# A helical minibinder against a GST N-terminal domain protein

The starting design was a 69-residue minibinder that laid two helices against its target, a GST N-terminal domain-containing protein from Anaerolineae. All structures and binding outcomes here were computed, not measured.

Target sequence: MIKLYRPADCPDCAEIEAALQEMVVAHQVIVLEGGQTAAELGPKVALPAIRENNRTISGPGAINTYLKELAKFVADWQRFQSDSCYLDDEGQTC

Starting design: SKEKQRQIEKLQSQWNRAQKDYQRLKKYLVPIFGGPGSEEARRAEQRLQEKYARMKKKYERKLERILNQ

Structure prediction before any mutation:
Amino acid sequence: MIKLYRPADCPDCAEIEAALQEMVVAHQVIVLEGGQTAAELGPKVALPAIRENNRTISGPGAINTYLKELAKFVADWQRFQSDSCYLDDEGQTC
Amino acid sequence: SKEKQRQIEKLQSQWNRAQKDYQRLKKYLVPIFGGPGSEEARRAEQRLQEKYARMKKKYERKLERILNQ
Repeated sequence: MIKLYRPADCPDCAEIEAALQEMVVAHQVIVLEGGQTAAELGPKVALPAIRENNRTISGPGAINTYLKELAKFVADWQRFQSDSCYLDDEGQTC
Repeated sequence: SKEKQRQIEKLQSQWNRAQKDYQRLKKYLVPIFGGPGSEEARRAEQRLQEKYARMKKKYERKLERILNQ
């Protein structure tokens, strides 16, 4: 499960959330209000942050890079589940 | 024959790509779907393995067909 930890006031978060929604990937949005923390992030992680299992990605530049990597993985996963993307003449175009 | 060998090399290349993609997906599927022990990760890993097994059988059938030409 991918988690987005965000402050209540987060100008960059709309784009991040839209990207996750468009990928149709399972995710949670967790709003940390007024000094709230999350144990899995640790005390020094700047918000917004993405938590992917044991991996934490903090800051808008790193998050943008992560979202591009995630979109590639989702496309690869969808392609691998297709009936005809491998071992057929058409498979090399996927 | 040269044509038969060309067909085998093409099929092997396609199978090698499928194997590489399988290994990459296997490495990252569990972290993305919730980590070790999650039901979502378990189901995704099972689907990955089932698809890979079907592709292996398809590869074997195609190879047999080429060798019997």

In the middle of the interface, the binder's Leu25, Leu29 and Leu48 packed against a target helix bearing Phe73, Trp77 and Phe80. On one side, the binder's Ile32 reached the target's Leu70. On the other, both binder helices met the target's C-terminal tail, packing on Tyr86 and Leu87 and offering lysines to Asp88 and Asp89. Each mutant was made from the best design so far, the incumbent, and compared with it.

## Along the target's tail

The first substitution, K10R, was predicted to be a neutral change. Lys10, in the binder's first helix, had formed a salt bridge with the target's Asp89, which the arginine only grazed. The charge was preserved, and that particular bridge seemed to matter little. Lys10 stayed.

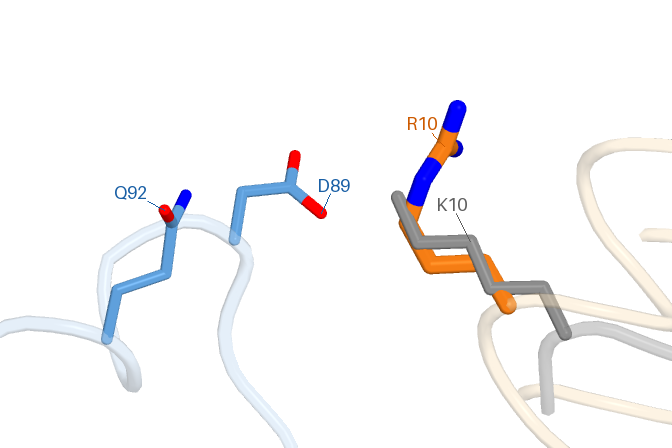
K10R near the target's Asp89 and Gln92, with the old side chain in gray, the new one in orange and target residues in blue. Each close-up shows one of several predicted models, with close polar atoms joined by dashes; a bond that most other predictions lack is treated as absent in the text.

Q14H, one turn along, matched the incumbent in predicted binding. Gln14 had packed on the target's Leu87 and hydrogen-bonded to the backbone of Asp88. The histidine ring lay against Tyr86 and Asp89 instead, apparently an even trade, and was not kept.

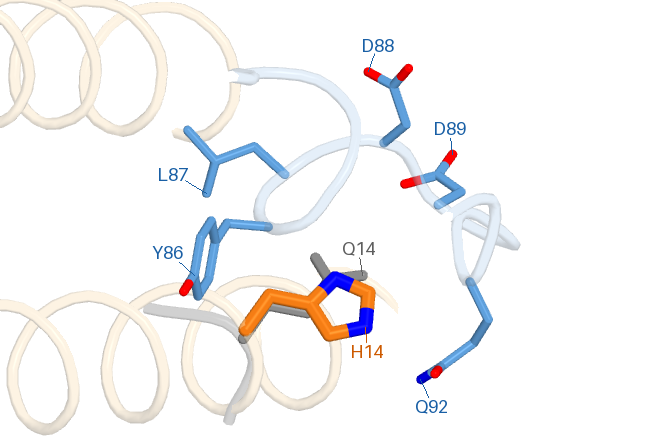
Q14H beside the target's Tyr86, Leu87, Asp88 and Asp89.

The K58Q mutant was expected to engage the target as strongly as the incumbent did. In the binder's second helix, Lys58 had packed on the target's Leu87 and paired with Asp88. Uncharged glutamine kept only the packing, and the binder's Lys62 also lost its bridge to Asp88. Such bridges may be worth little where water competes for the charges. The incumbent stood.

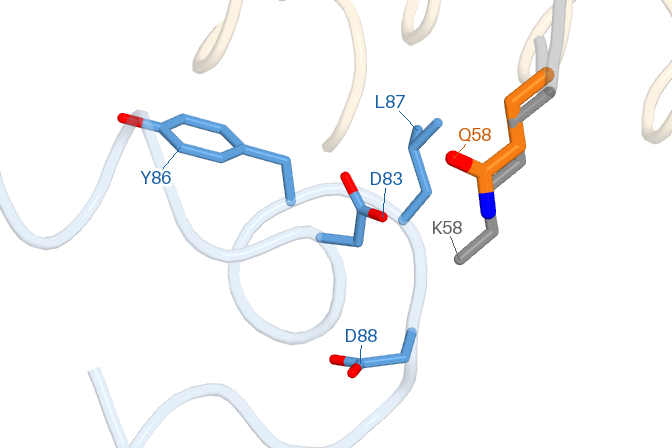
K58Q with the target's Asp83, Tyr86, Leu87 and Asp88.

For Q14N, the bottom line was no change in predicted binding. The shorter amide gave up glutamine's contacts with the target's Leu87 and Asp88 and packed on Tyr86, while the binder's Arg17 gained a hydrogen bond to the backbone of Cys85. Position 14 seemed to accept several polar shapes, and glutamine remained.

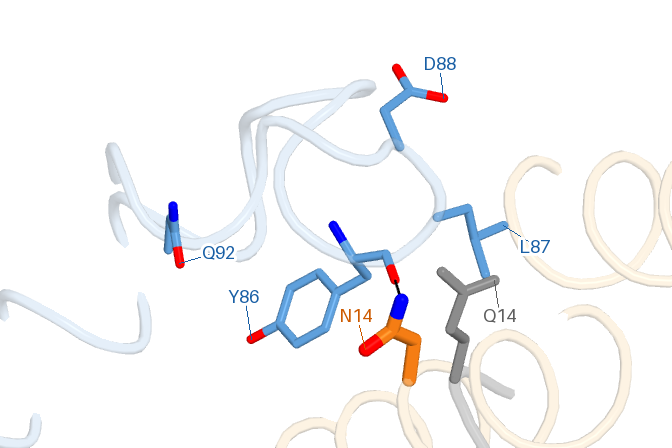
Q14N with the target's Tyr86, Leu87 and Asp88.

## The flanks of the target's aromatic helix

F33L neither helped nor hurt binding in the model. Phe33, at the end of the binder's first helix, had only brushed the target's Met1, Phe73 and Trp77, and leucine brushed Met1 alone. There was probably little packing to lose. Farther off, the binder's Lys58 and Lys62 let go of Asp88, and Lys62 paired with Asp89. Phe33 was retained.

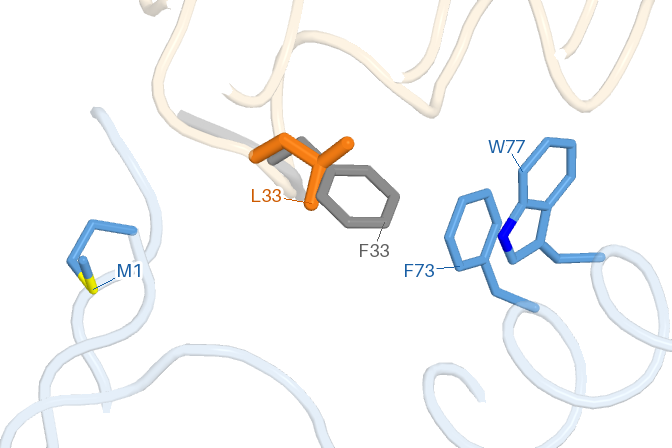
F33L near the target's Met1, Phe73 and Trp77.

With P31S/K51Q in place, the binder was predicted to hold the target more tightly. Pro31 had scarcely reached the target's Glu52 and Asn53. Serine, which has the backbone NH and the hydroxyl that proline lacks, made a backbone-to-backbone hydrogen bond with Met1 and also bonded to Glu52. In the second helix, Gln51 kept the lysine's packing on the target's Phe80 and Gln81 and added hydrogen bonds to Asp83 and the Phe80 backbone. Either substitution could have supplied the gain, and both entered the incumbent.

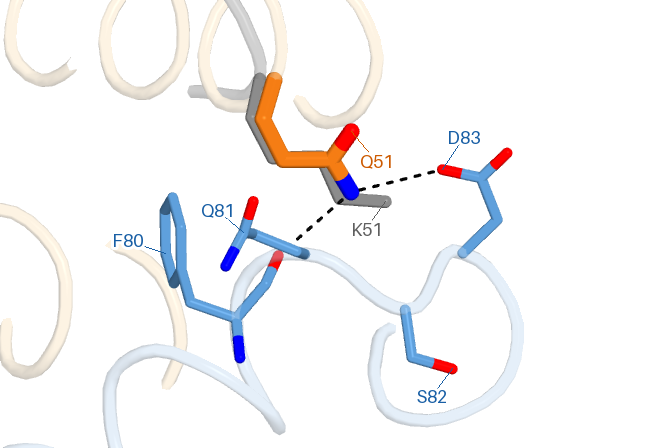
K51Q with the target's Phe80, Gln81, Ser82 and Asp83.

L29F/K58Q was, by prediction, a weaker binder and was dropped. Phe29 packed on the target's Phe73 and Trp77, just as leucine had. Gln58 turned toward Asp83, away from lysine's partners Leu87 and Asp88, and the binder also lost Tyr59's packing on Leu87 and Asp21's salt bridge with Arg79. Since K58Q had been neutral earlier, the bulkier ring at 29 was the likelier culprit, although the background had changed and L29F was not tested alone.

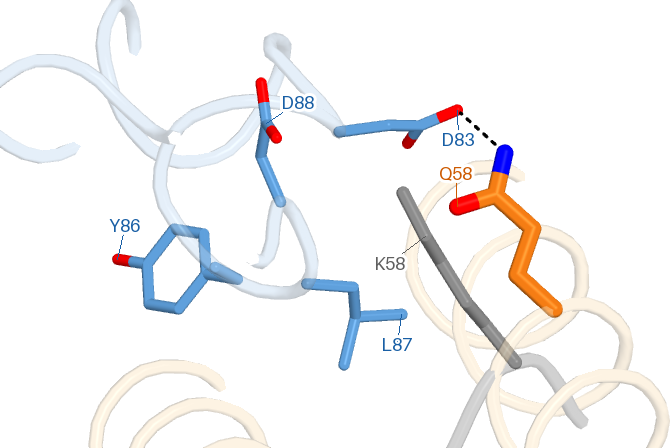
K58Q, from L29F/K58Q, with the target's Asp83, Tyr86, Leu87 and Asp88.

F33Y/L48E underperformed the incumbent in the calculations, so neither substitution was carried forward. Phe33 had by now settled on the target's Trp77, whereas Tyr33 merely skimmed Met1 and Ala26. Glu48 still lay on Trp77 and Phe80, but it put a carboxylate where leucine had offered hydrocarbon, and the binder's Asp21 lost hold of Phe80 and Arg79. Stripping water from a charge against aromatic rings is a plausible cost, though this pair could not separate the two effects.

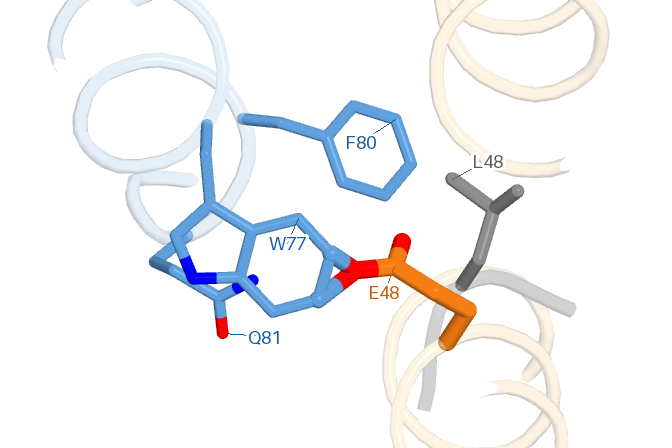
L48E against the target's Trp77, Phe80 and Gln81.

## Along the binder's first helix

The Y28G mutant was modelled as engaging the target more strongly than the incumbent did, and replaced it. Tyr28 had packed on the target's Phe73, a contact that glycine all but abandoned. The binder's Ser31 now packed on Glu52 and moved its hydrogen bond from there to Asn53, while Ile32 shifted from Leu70 to Val25. Removing the ring, or freeing the backbone, may have let this end of the helix seat better.

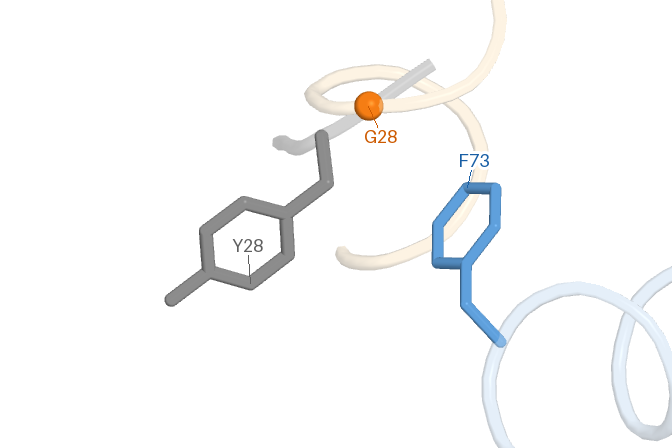
Y28G opposite the target's Phe73.

The verdict on R17L/L29S was that predicted binding was unaffected. Arg17 had packed on the target's Tyr86 and bonded to the Cys85 backbone, but it also sat near the like-charged Arg79. Leucine kept just the packing. The small Ser29 still touched Trp77 but no longer Phe73, and the binder's Ile32 left Val25 and Ala26 for Glu52. The pair was not adopted.

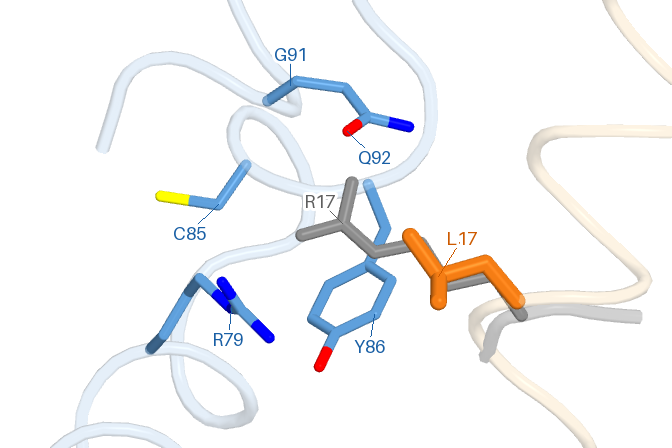
R17L, from R17L/L29S, with the target's Arg79, Cys85 and Tyr86.

Evaluated alone, R17L neither raised nor lowered computed binding, and Arg17 stayed. Leucine again packed on the target's Tyr86, so losing a hydrogen bond may have been offset by relieving the repulsion from Arg79. This also suggested that serine at 29 had been roughly neutral in the preceding mutant.

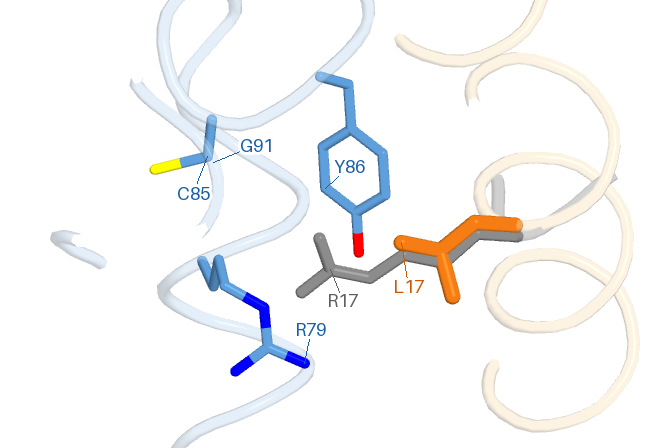
R17L alone, with the target's Arg79, Cys85, Tyr86 and Gly91.

Once V30P was introduced, the binder was expected to bind more tightly, and this mutant became the incumbent. Valine and proline alike made only glancing contact with the target's Met1, so direct contacts did not explain the gain. The binder's neighboring Ser31 recovered its hydrogen bond to Glu52, perhaps because proline's restricted backbone held it in position.

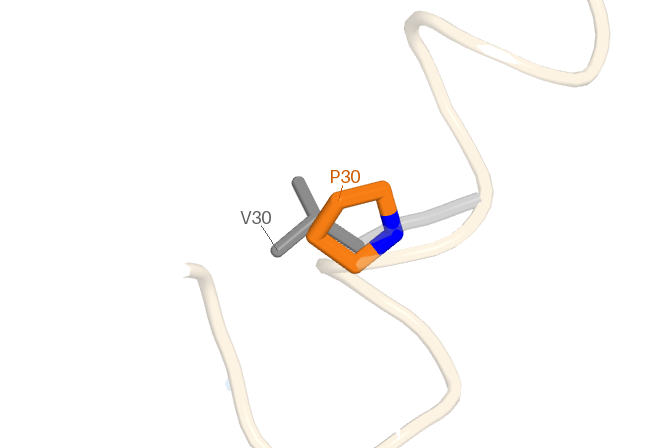
V30P, with no target residue close enough to be drawn.

## Facing the target's Phe73, Trp77 and Phe80

L29H/L48W was predicted to be a far worse binder and was discarded. Leu29 had rested on the target's Phe73 and Trp77. Histidine left Trp77, bonding to Glu52 and packing there and on Tyr66, Leu70 and Phe73. Trp48 kept leucine's contact with Trp77 but not with Phe80, and the binder's Asp21 came off Phe80 as well. The larger rings seemed to have pushed the binder into a different pose, though neither could be blamed individually.

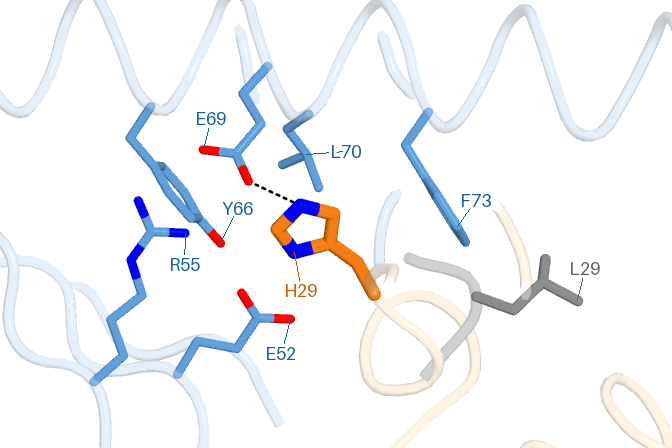
L29H, with the old binder laid onto the new pose, among the target's Glu52, Tyr66, Leu70 and Phe73.

I32F fell far short of the incumbent in predicted binding and was also set aside. Ile32 had packed on the target's Val25 and Phe73 while making a backbone-to-backbone hydrogen bond with Ala26. Phenylalanine kept that packing and reached Ile2, Leu70 and Val74 too, but the backbone bond disappeared. The ring was probably too large to let the two main chains meet, however well it suited the hydrophobic surroundings.

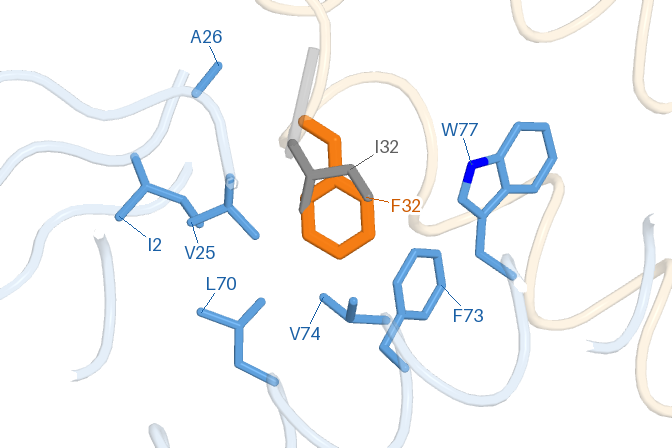
I32F among the target's Ile2, Val25, Ala26, Leu70, Phe73 and Val74.

The F33Y/M55Y mutant engaged the target more strongly in the model and took over as incumbent. Tyr33 kept phenylalanine's packing on the target's Trp77 and added a hydrogen bond to it. Tyr55 preserved methionine's contacts with Phe80 and Tyr86, extended to Leu87, and hydrogen-bonded to the backbone of Phe80 and Ser82. The binder's Gln51 moved its backbone bond from Phe80 to Ser82. Tyrosine's ring and hydroxyl plausibly suited both sites, but the credit could not be divided. The result also made Glu48 the stronger suspect in F33Y/L48E, although Tyr33 had sat differently there.

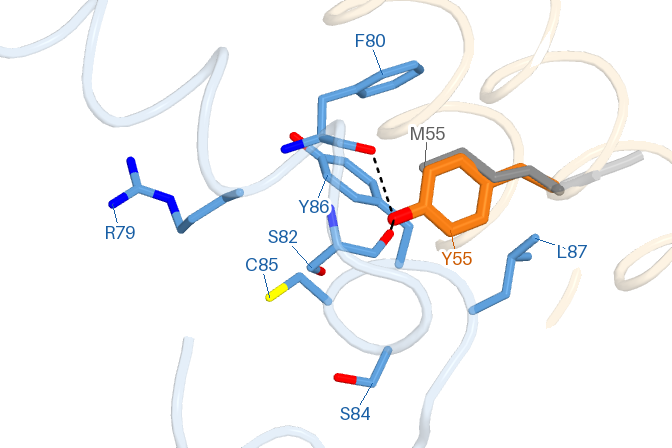
M55Y with the target's Phe80, Ser82, Tyr86 and Leu87.

For R24K, the upshot was unchanged predicted binding. The binder's Arg24 had formed a salt bridge with the target's Asp76 while lying close to the positive Lys72. Lysine did neither and only grazed Phe73, so attraction and repulsion may have been lost together. Arg24 was retained.

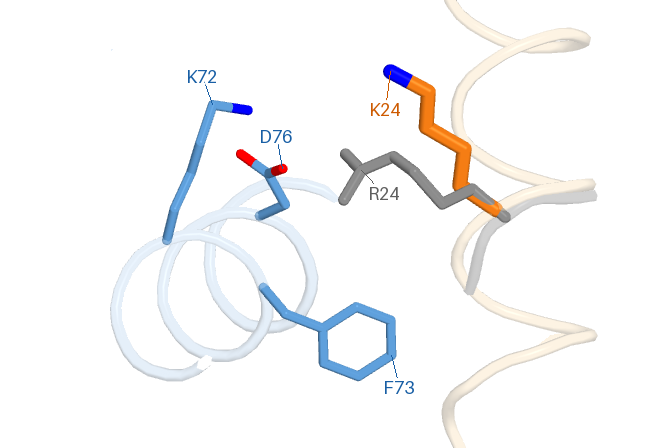
R24K near the target's Lys72, Phe73 and Asp76.

## What the target wants

The best design carried Y28G/V30P/P31S/F33Y/K51Q/M55Y. It was predicted to bind far better than the starting design, with a confidently modelled interface.

Final design: SKEKQRQIEKLQSQWNRAQKDYQRLKKGLPSIYGGPGSEEARRAEQRLQEQYARYKKKYERKLERILNQ

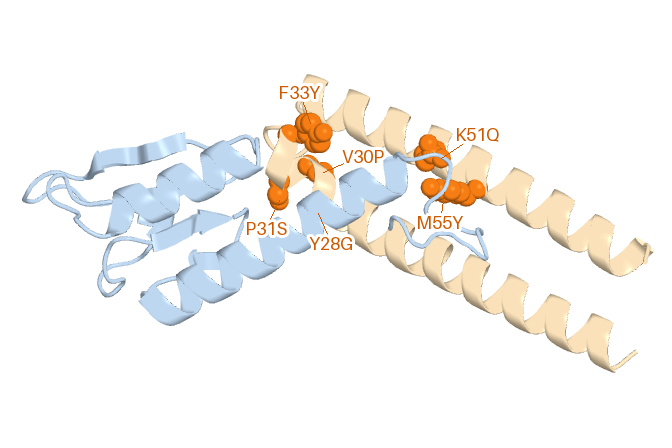
The final complex, with the target in pale blue, the binder in pale orange and side chains that differ from the start as orange spheres.

The predictions favored moderately sized hydrophobic side chains over the target's Phe73, Trp77 and Phe80, supplied by the binder's Leu25, Leu29 and Leu48. Leu25 was never varied, and position 29 appeared to tolerate serine. Paired substitutions that put a ring at 29, or glutamate or tryptophan at 48, fared worse, so these are choices to avoid.

At the end of the first helix, the models favored glycine at 28, proline at 30 and isoleucine at 32, where phenylalanine was especially costly. They also favored, as pairs, Ser31 with Gln51 and Tyr33 with Tyr55. All of these combined packing with neutral hydrogen-bonding groups, directed at the target's Glu52 and Asn53, its Trp77, and the backbone of Phe80 and Ser82.

The binder's Ala18, Asp21 and Tyr59, never varied, covered the target's Tyr86 and Leu87, while the substitutions tried alone at 10, 14, 17, 24 and 58 made little difference. Overall, the predictions favored an uncrowded hydrophobic center bordered by well-placed hydrogen bonds, and placed little value on individual peripheral salt bridges.